# Mutating a minibinder against a crustacean glycine cleavage system H protein

Target, glycine cleavage system H protein from Crustacea: MTHNLVCVRRIFASIIQTKSLGRLQEQRRSFTASSFLAARLFTPKHEWVDIDGKIGTVGISDHAQQSLGDIVYCQLPNAGQELSQSGECGALESVKAASEVYSPVSGKVIEKNSACEDSPGLINTSCYGEGWLFKIELAKPEETKELMSEEKYLEFLATQE

Starting binder: SKQAAKDIIEAILLPIAKPKIREAKREFRAAGDNSPEAKAALNRRIRSLTRESRETYQELVRLVDQ

Predicted structure:
């Protein structure tokens, strides 16, 4: 009985992860996504921004971190730095690739995630959560209209084969 | 498969590059010099190490793709 329960939990967790790649978790996350409201907006360069009021949190997508592999170097913009939309503002490097970070929006950096500079692998393990890169106070909120919704971004990825 | 070979190349290069980067960071912290010049030197050292690895990766991938 105990061994069967462990196997059932493992199989169930595997089924949940596989089937929940958008559907079952999406139903509960759909209600939570309503609470998120400002769901992540994406660039064609695979950055995302999550806007709360006039503050945007910026990171890279799961696709981007998978493409880079294990990230070993992360350089981010400093607090007080002024950025332009699509302007180069940082760098991510792995043993196989290097990628520049481009700001999704114009604004002033209010905080960088020093945890990512100290331990860049955080971006690999939590690119949408703890692995955020920097926070920016938007100078031009209208710029967000040029960004892709998550749904549009996933469609964009499907065409990039 | 070609992707499996690329994964192996990455797996070989990572344990070569990561300890060197970790050592550079440890030496920087031990020196206690947090000046902008010292930070820039650390960043140049790390980026040199990643560049060496990336160039090696790209060369080996070219051989796999032939």
């Amino acid at each position: 009985m105990t061994h069967n329960l462990v196997c059932v939990r493992r199989i169930f967790a595997s089924i949940i992860q596989t089937k929940s790649l958008g559907r079952l978790q999406e139903q509960r996350r759909s209600f939570t996504a309503s609470s998120f409201l400002a769901a992540r907006l994406f660039t064609p360069k695979h950055e995302w921004v999550d806007i709360d009021g006039k503050i945007g949190t910026v990171g890279i997508s799961d696709h981007a971190q998978q493409s880079l592999g294990d990230i070993v170097y992360c350089q981010l913009p400093n607090a007080g730095q002024e950025l332009s939309q699509s302007g180069e503002c940082g760098a991510l490097e792995s043993v196989k690739a290097a990628s520049e970070v481009y700001s999704p929006v114009s604004g002033k950096v209010i905080e960088k995630n020093s945890a990512c500079e100290d331990s860049p692998g955080l971006i690999n393990t939590s690119c949408y959560g703890e692995g955020w890169l920097f926070k920016i106070e938007l100078a031009k909120p209208e710029e967000t209209k040029e960004l892709m919704s998550e749904e549009k971004y996933l469609e964009f990825l499907a065409t990039q084969e | 498969s070609k992707q499996a070979a690329k994964d192996i190349i990455e797996a070989i290069l990572l344990p070569i590059a990561k300890p060197k980067i970790r050592e550079a960071k440890r030496e920087f912290r031990a020196a206690g010099d947090n000046s902008p010049e010292a930070k820039a030197a650390l960043n140049r050292r790390i980026r040199s190490l990643t560049r060496e690895s990336r160039e090696t990766y790209q060369e080996l991938v070219r051989l796999v793709d032939q």

All structures and changes in binding described here are computed, not measured.

## Step 1: Asn43Phe and Arg47Tyr

Together, Asn43Phe and Arg47Tyr in the binder's second helix are predicted to disfavor binding strongly. Phe43 keeps asparagine's packing against target Tyr73 and also reaches target Gln75. Tyr47, however, gives up arginine's packing on Tyr73 and its salt bridge with target Glu93. Removing a positive charge beside this carboxylate is a plausible cause, although the two mutations cannot be separated.

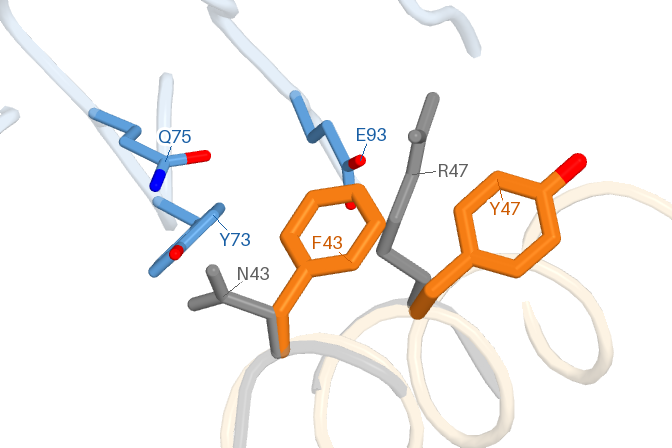
Asn43Phe and Arg47Tyr near target Tyr73, Gln75 and Glu93, with old side chains gray, new ones orange and target residues blue. Each close-up shows one of several predicted models, with close polar atoms joined by dashes; only those that persist from model to model count as bonds in the text.

## Step 2: Glu10Ser

With Glu10Ser in the first helix, the predicted hold on the target stays about the same. Glutamate lies against target Lys96 and forms a salt bridge with it, whereas serine only grazes this residue and target Val95. The ion pair therefore seems dispensable. The starting binder remains the current lead.

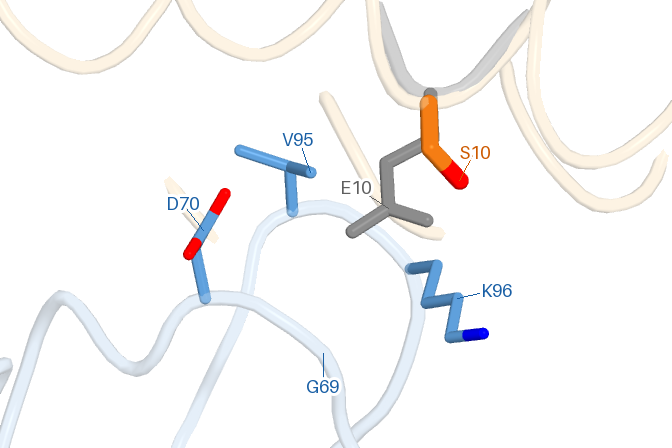
Glu10Ser near target Asp70, Val95 and Lys96.

## Step 3: Arg54Pro

Swap in Arg54Pro and the binder is predicted to be far weaker. Arg54, in the second helix, forms a salt bridge with target Glu93, makes a backbone hydrogen bond to target Val95 and lies along the target loop at Lys96 and Ala97, reaching Ala98. Proline keeps no lasting contact, and the binder docks differently. Lacking both a charge and an amide hydrogen, it probably removes an anchor while straining the helix.

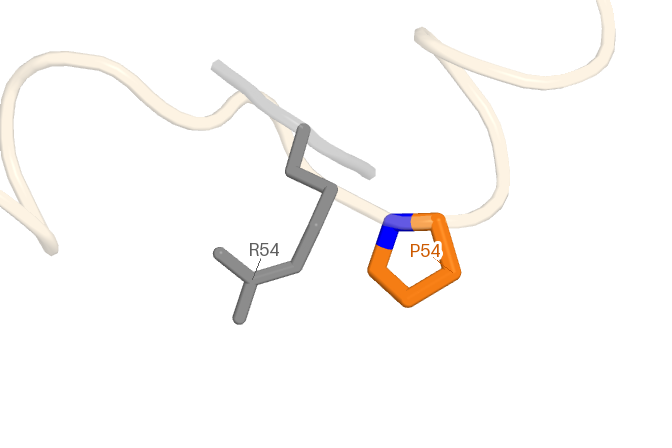
Arg54Pro, with no target residue close enough to draw.

## Step 4: Glu10Asp and Lys25Gln

If the binder acquires Glu10Asp and Lys25Gln, the modelled complex is much less stable. Asp10 still pairs with target Lys96, but Gln25, in the first helix, loses lysine's hydrogen bond to the backbone of target Asp118, and the binder shifts. Since position 10 tolerates serine, suspicion falls on the loss of Lys25, though aspartate may carry its own cost.

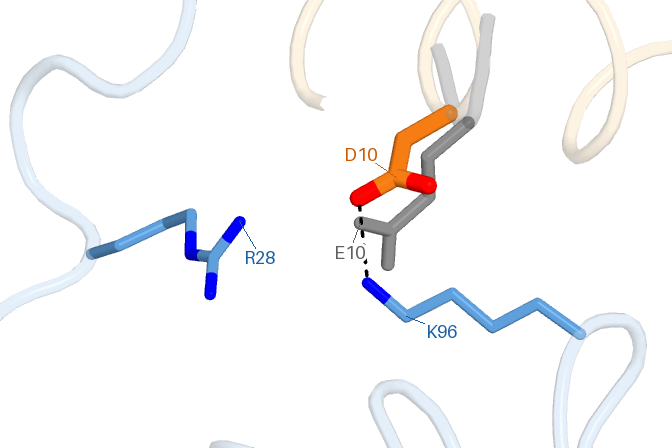
Glu10Asp near target Arg28 and Lys96.

## Step 5: Leu14Val

Leu14Val appears detrimental to predicted binding. From the first helix, leucine reaches both Asp70 and Val95 of the target, while the shorter valine retains only Val95. This site seems to need reach as well as hydrophobicity, and valine is also a poorer helix former.

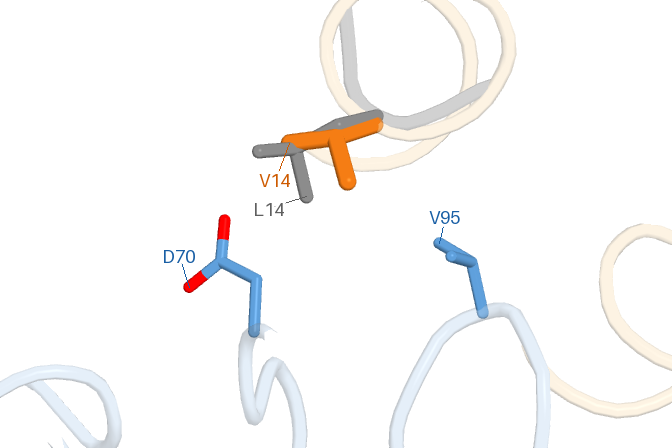
Leu14Val beside target Asp70 and Val95.

## Step 6: Leu13Trp and Leu14Arg

Leu13Trp and Leu14Arg are computed to disfavor binding heavily. No reliable binding arrangement emerges, so the new contacts are unknown. In the current lead, Leu13 skims target Val95 and Leu14 rests on it. A bulky ring and a charge may suit this nonpolar spot poorly.

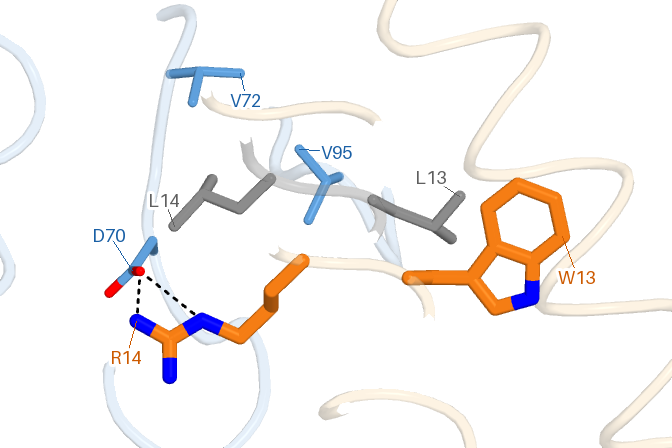
Leu13Trp and Leu14Arg with target Asp70, Val72 and Val95.

## Step 7: Ile21Met and Ile46Pro

Provided Ile21Met and Ile46Pro are both present, the binder's hold is expected to loosen greatly. Met21 keeps isoleucine's contact with target Val72 and adds target Tyr73. Pro46, like its predecessor, lies against Tyr73, although binder Asn43 no longer does. These contacts hardly explain so large a loss, but proline may distort the second helix.

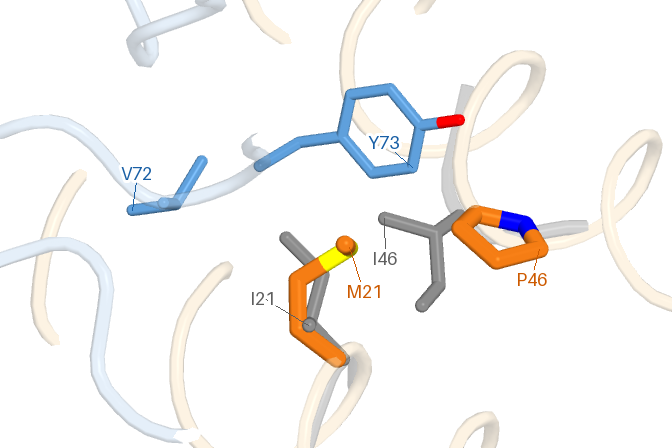
Ile21Met and Ile46Pro beside target Val72 and Tyr73.

## Step 8: Arg47His and Arg54Ile

Introduce Arg47His and Arg54Ile and the result is a far weaker binder in the prediction, with no dependable placement on the target. Both arginines form salt bridges with target Glu93. Histidine is shorter and mostly neutral, and isoleucine is nonpolar, so neither is likely to replace that interaction.

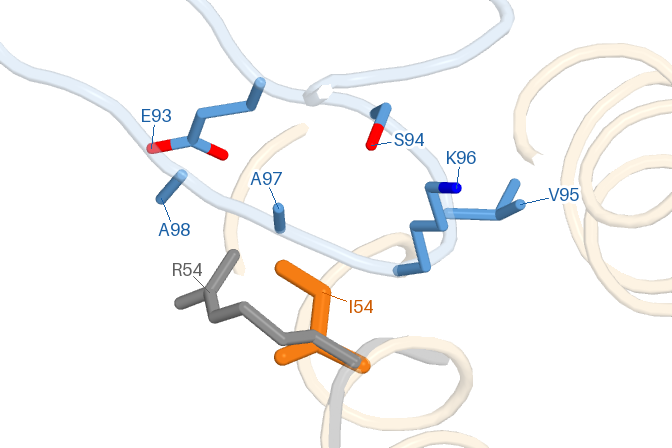
Arg54Ile with the target stretch from Glu93 to Ala98.

## Step 9: Lys25Met and Asn43Val

Assuming the binder acquires Lys25Met and Asn43Val, the complex is predicted to be much less stable. Methionine has no side-chain donor to maintain the hydrogen bond to the backbone of target Asp118, and Val43 only brushes target Tyr73, where asparagine sits snugly. As in step 4, losing Lys25 accompanies a large decline, but again a second mutation may contribute.

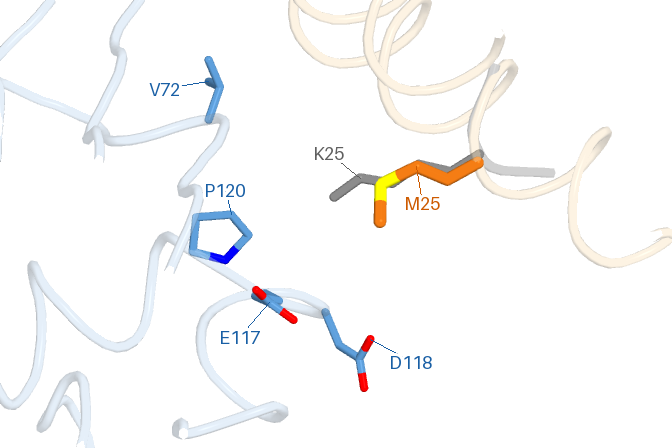
Lys25Met near target Val72, Glu117 and Asp118.

## Step 10: Lys18Val and Arg54Tyr

The pair Lys18Val and Arg54Tyr looks detrimental to computed binding. Val18, in the first helix, loses lysine's salt bridge with target Asp70. Tyr54 loses the bridge with target Glu93 but preserves the backbone hydrogen bond and the packing along target Lys96 to Ala98. This retained fit may explain why the decline is milder than in steps 3 and 8.

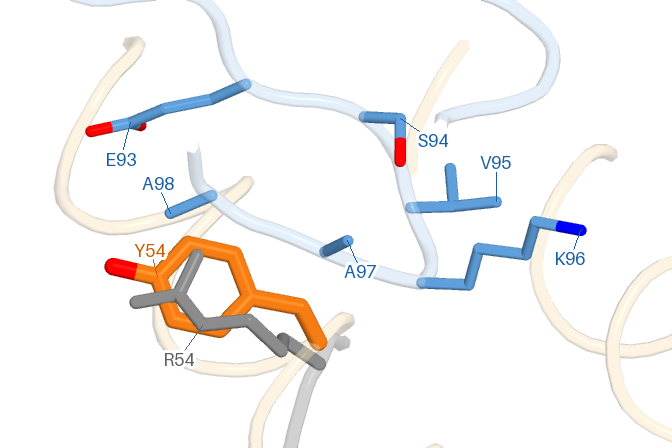
Arg54Tyr with the target stretch from Glu93 to Ala98.

## Step 11: Pro19Ala

Pro19Ala is predicted to favor binding. Neither residue makes lasting contact with the target, so the effect is presumably indirect: alanine can restore a backbone hydrogen bond within the first helix. Across the interface, binder Arg51 gains a salt bridge with target Glu93, and binder Thr50 settles against target Val72 and Ser94. Some contacts disappear, including Thr50's hydrogen bond to Glu93. This variant becomes the current lead.

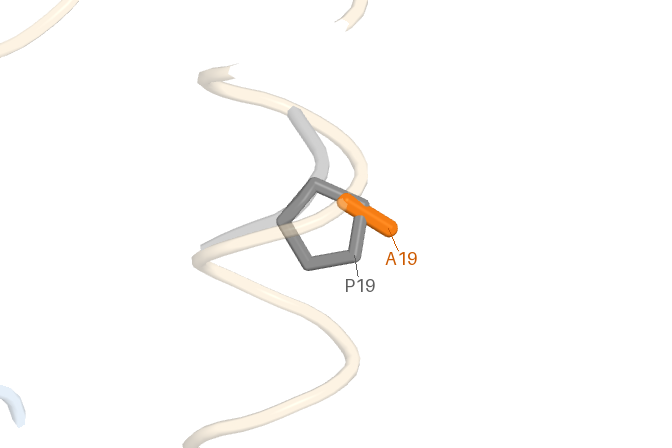
Pro19Ala, with no target residue close enough to draw.

## Step 12: Arg47Leu and Arg54Glu

With Arg47Leu and Arg54Glu, the predicted hold loosens sharply, and the binder finds no convincing position. In the current lead, both arginines pair with target Glu93, and they also donate hydrogen bonds, Arg47 to target Gln75 and Arg54 to the backbone of target Ser94. Leucine can offer neither interaction, and glutamate probably repels Glu93.

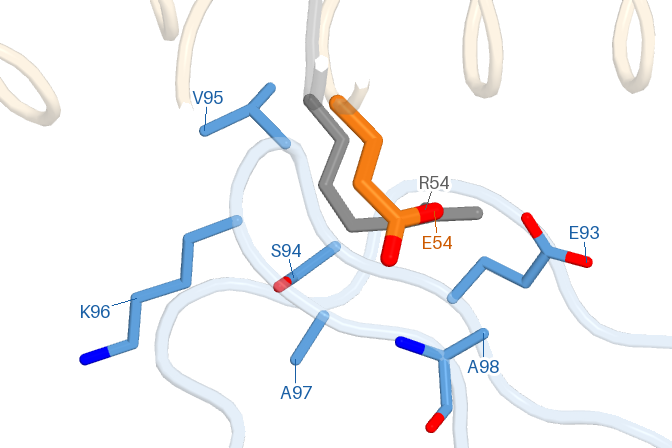
Arg54Glu with the target stretch from Glu93 to Ala98.

## Step 13: Leu14Phe and Ile21Ala

Swap in Leu14Phe and Ile21Ala and the binder is expected to end up weaker. Phe14 keeps leucine's contacts with target Asp70 and Val95 and extends to target Lys96. Ala21 scarcely reaches target Val72, and binder Lys18 and Thr50 also lose their packing there. Poorer coverage of this hydrophobic residue may outweigh anything the ring adds.

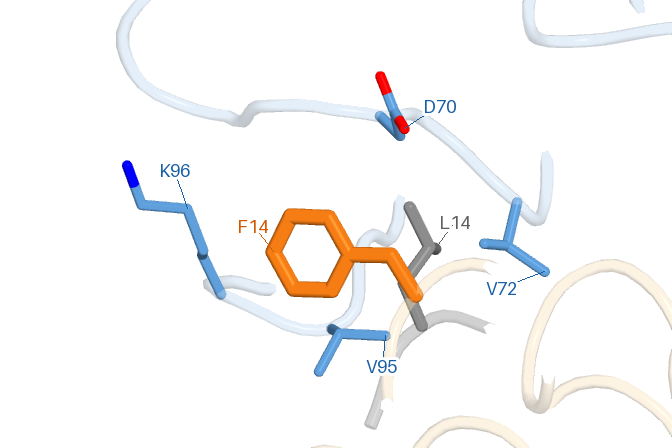
Leu14Phe near target Asp70, Val72, Val95 and Lys96.

## Step 14: Ala17Leu and Thr50Val

Given Ala17Leu and Thr50Val, the modelled complex is more stable. Alanine grazes only target Val95, while Leu17 also reaches lightly toward target Val72. Val50 replaces threonine's hydroxyl with a methyl group, staying against target Val72 and Glu93 but leaving Ser94. Binder Arg54 gains a hydrogen bond to the backbone of target Ala97. More nonpolar surface around the target's valines may explain the gain, which comes despite losing the salt bridge from binder Glu10. Both mutations join the current lead.

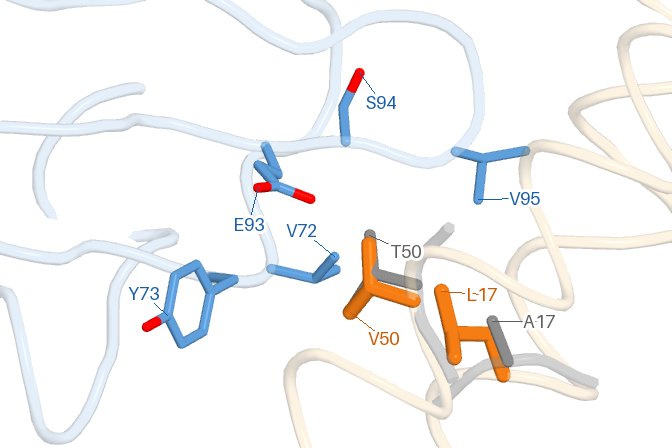
Ala17Leu and Thr50Val near target Val72, Glu93 and Val95.

## Step 15: Ser53Glu and Tyr57Trp

Ser53Glu and Tyr57Trp, both in the second helix, appear highly detrimental to predicted binding, and the variant cannot be placed reliably. In the current lead, Ser53 just meets target Val95, and Tyr57 covers target Val95 and Lys96. A new charge or a larger ring could crowd this loop, but without trustworthy contacts that remains conjecture.

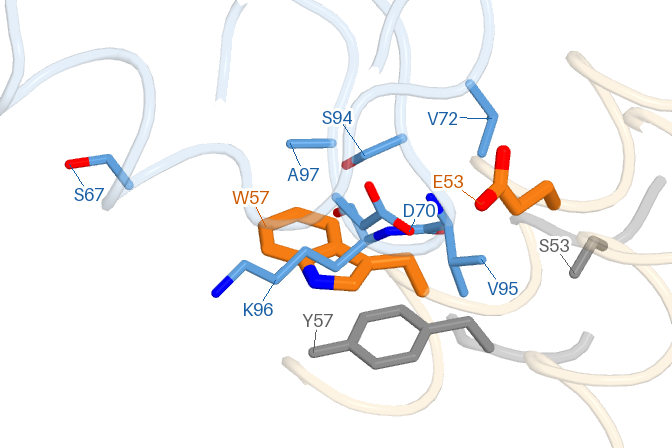
Ser53Glu and Tyr57Trp with target residues including Asp70, Val95 and Lys96.

## Step 16: Asn43Ser and Ile46Lys

Asn43Ser and Ile46Lys together favor binding in the prediction. Ser43 turns asparagine's now glancing contact with target Tyr73 into a hydrogen bond. Lys46 touches the target as lightly as isoleucine does, but approaches acidic Glu117, which may help even without a salt bridge. Binder Leu17 now rests on target Val72, while binder Lys18 loses its bridge with target Asp70. Neither mutation can be credited alone, and both pass into the current lead.

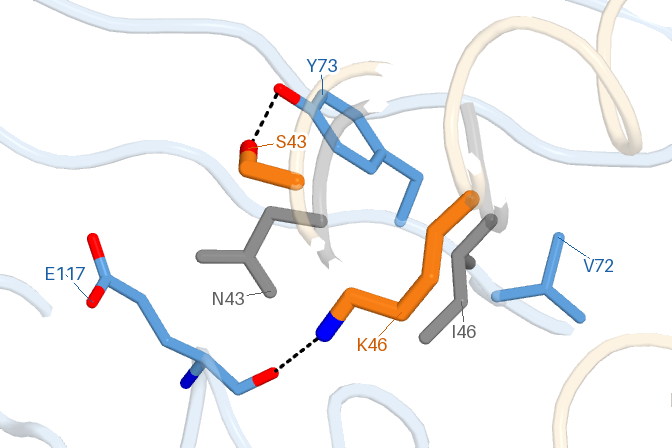
Asn43Ser and Ile46Lys near target Val72, Tyr73 and Glu117.

## Step 17: Glu52Gly

Provided Glu52Gly is the only change, the binder's grip is predicted to hold. This position in the second helix has no persistent target contact with either residue. Glycine often destabilizes helices, but no clear cost shows here, and the current lead stands.

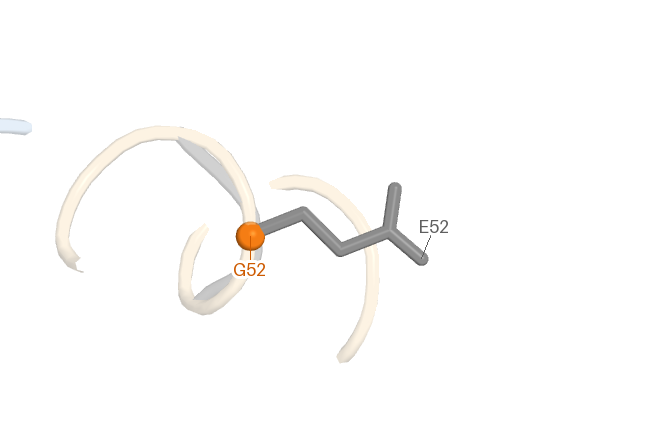
Glu52Gly, with no target residue close enough to draw.

## Step 18: Glu52Gly and Val61Thr

Swap in Glu52Gly and Val61Thr and predicted binding is much like that of the current lead. Neither position engages the target before or after, and threonine resembles valine in shape, which probably explains the tolerance. Neither mutation is retained.

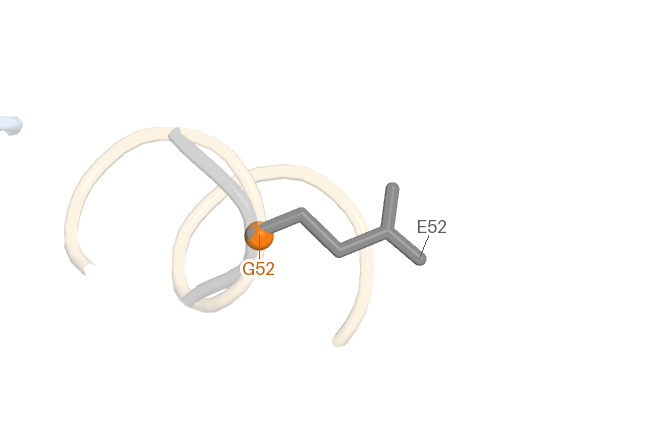
Glu52Gly, again with no target residue close enough to draw.

## The resulting design

The best design is that of step 16, carrying Ala17Leu, Pro19Ala, Asn43Ser, Ile46Lys and Thr50Val. It is predicted to bind far better than the starting binder, through a confidently modelled interface.

Final binder: SKQAAKDIIEAILLPILKAKIREAKREFRAAGDNSPEAKAALSRRKRSLVRESRETYQELVRLVDQ

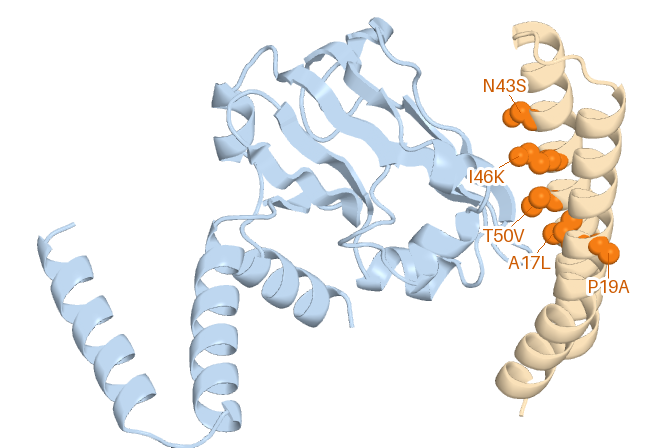
The final complex, with the target pale blue, the binder pale orange and side chains that differ from the start as orange spheres.

## What this target wants from a binder

The predictions favor positive charge around target Glu93, supplied by binder Arg47, Arg51 and Arg54. Arg54 also grips the backbone of the neighboring target loop, and every variant replacing it fares worse, although only proline is tried alone.

They also favor nonpolar cover for target Val72 and Val95, provided by binder Leu13, Leu14, Leu17 and Val50, with Tyr57 lying across target Val95 and Lys96. At the edges, the favored design uses hydrogen bonds from binder Ser43 to target Tyr73 and from binder Lys25 to the backbone of target Asp118. Binder positions 10, 52 and 61 tolerate the changes tried.

The predictions argue against proline within the helices, neutral or acidic replacements for Arg47 and Arg54, and shortening Leu14. On the less direct evidence of paired mutations, they also discourage removing Lys25, trimming Ile21, and placing extra bulk and charge against target Val95.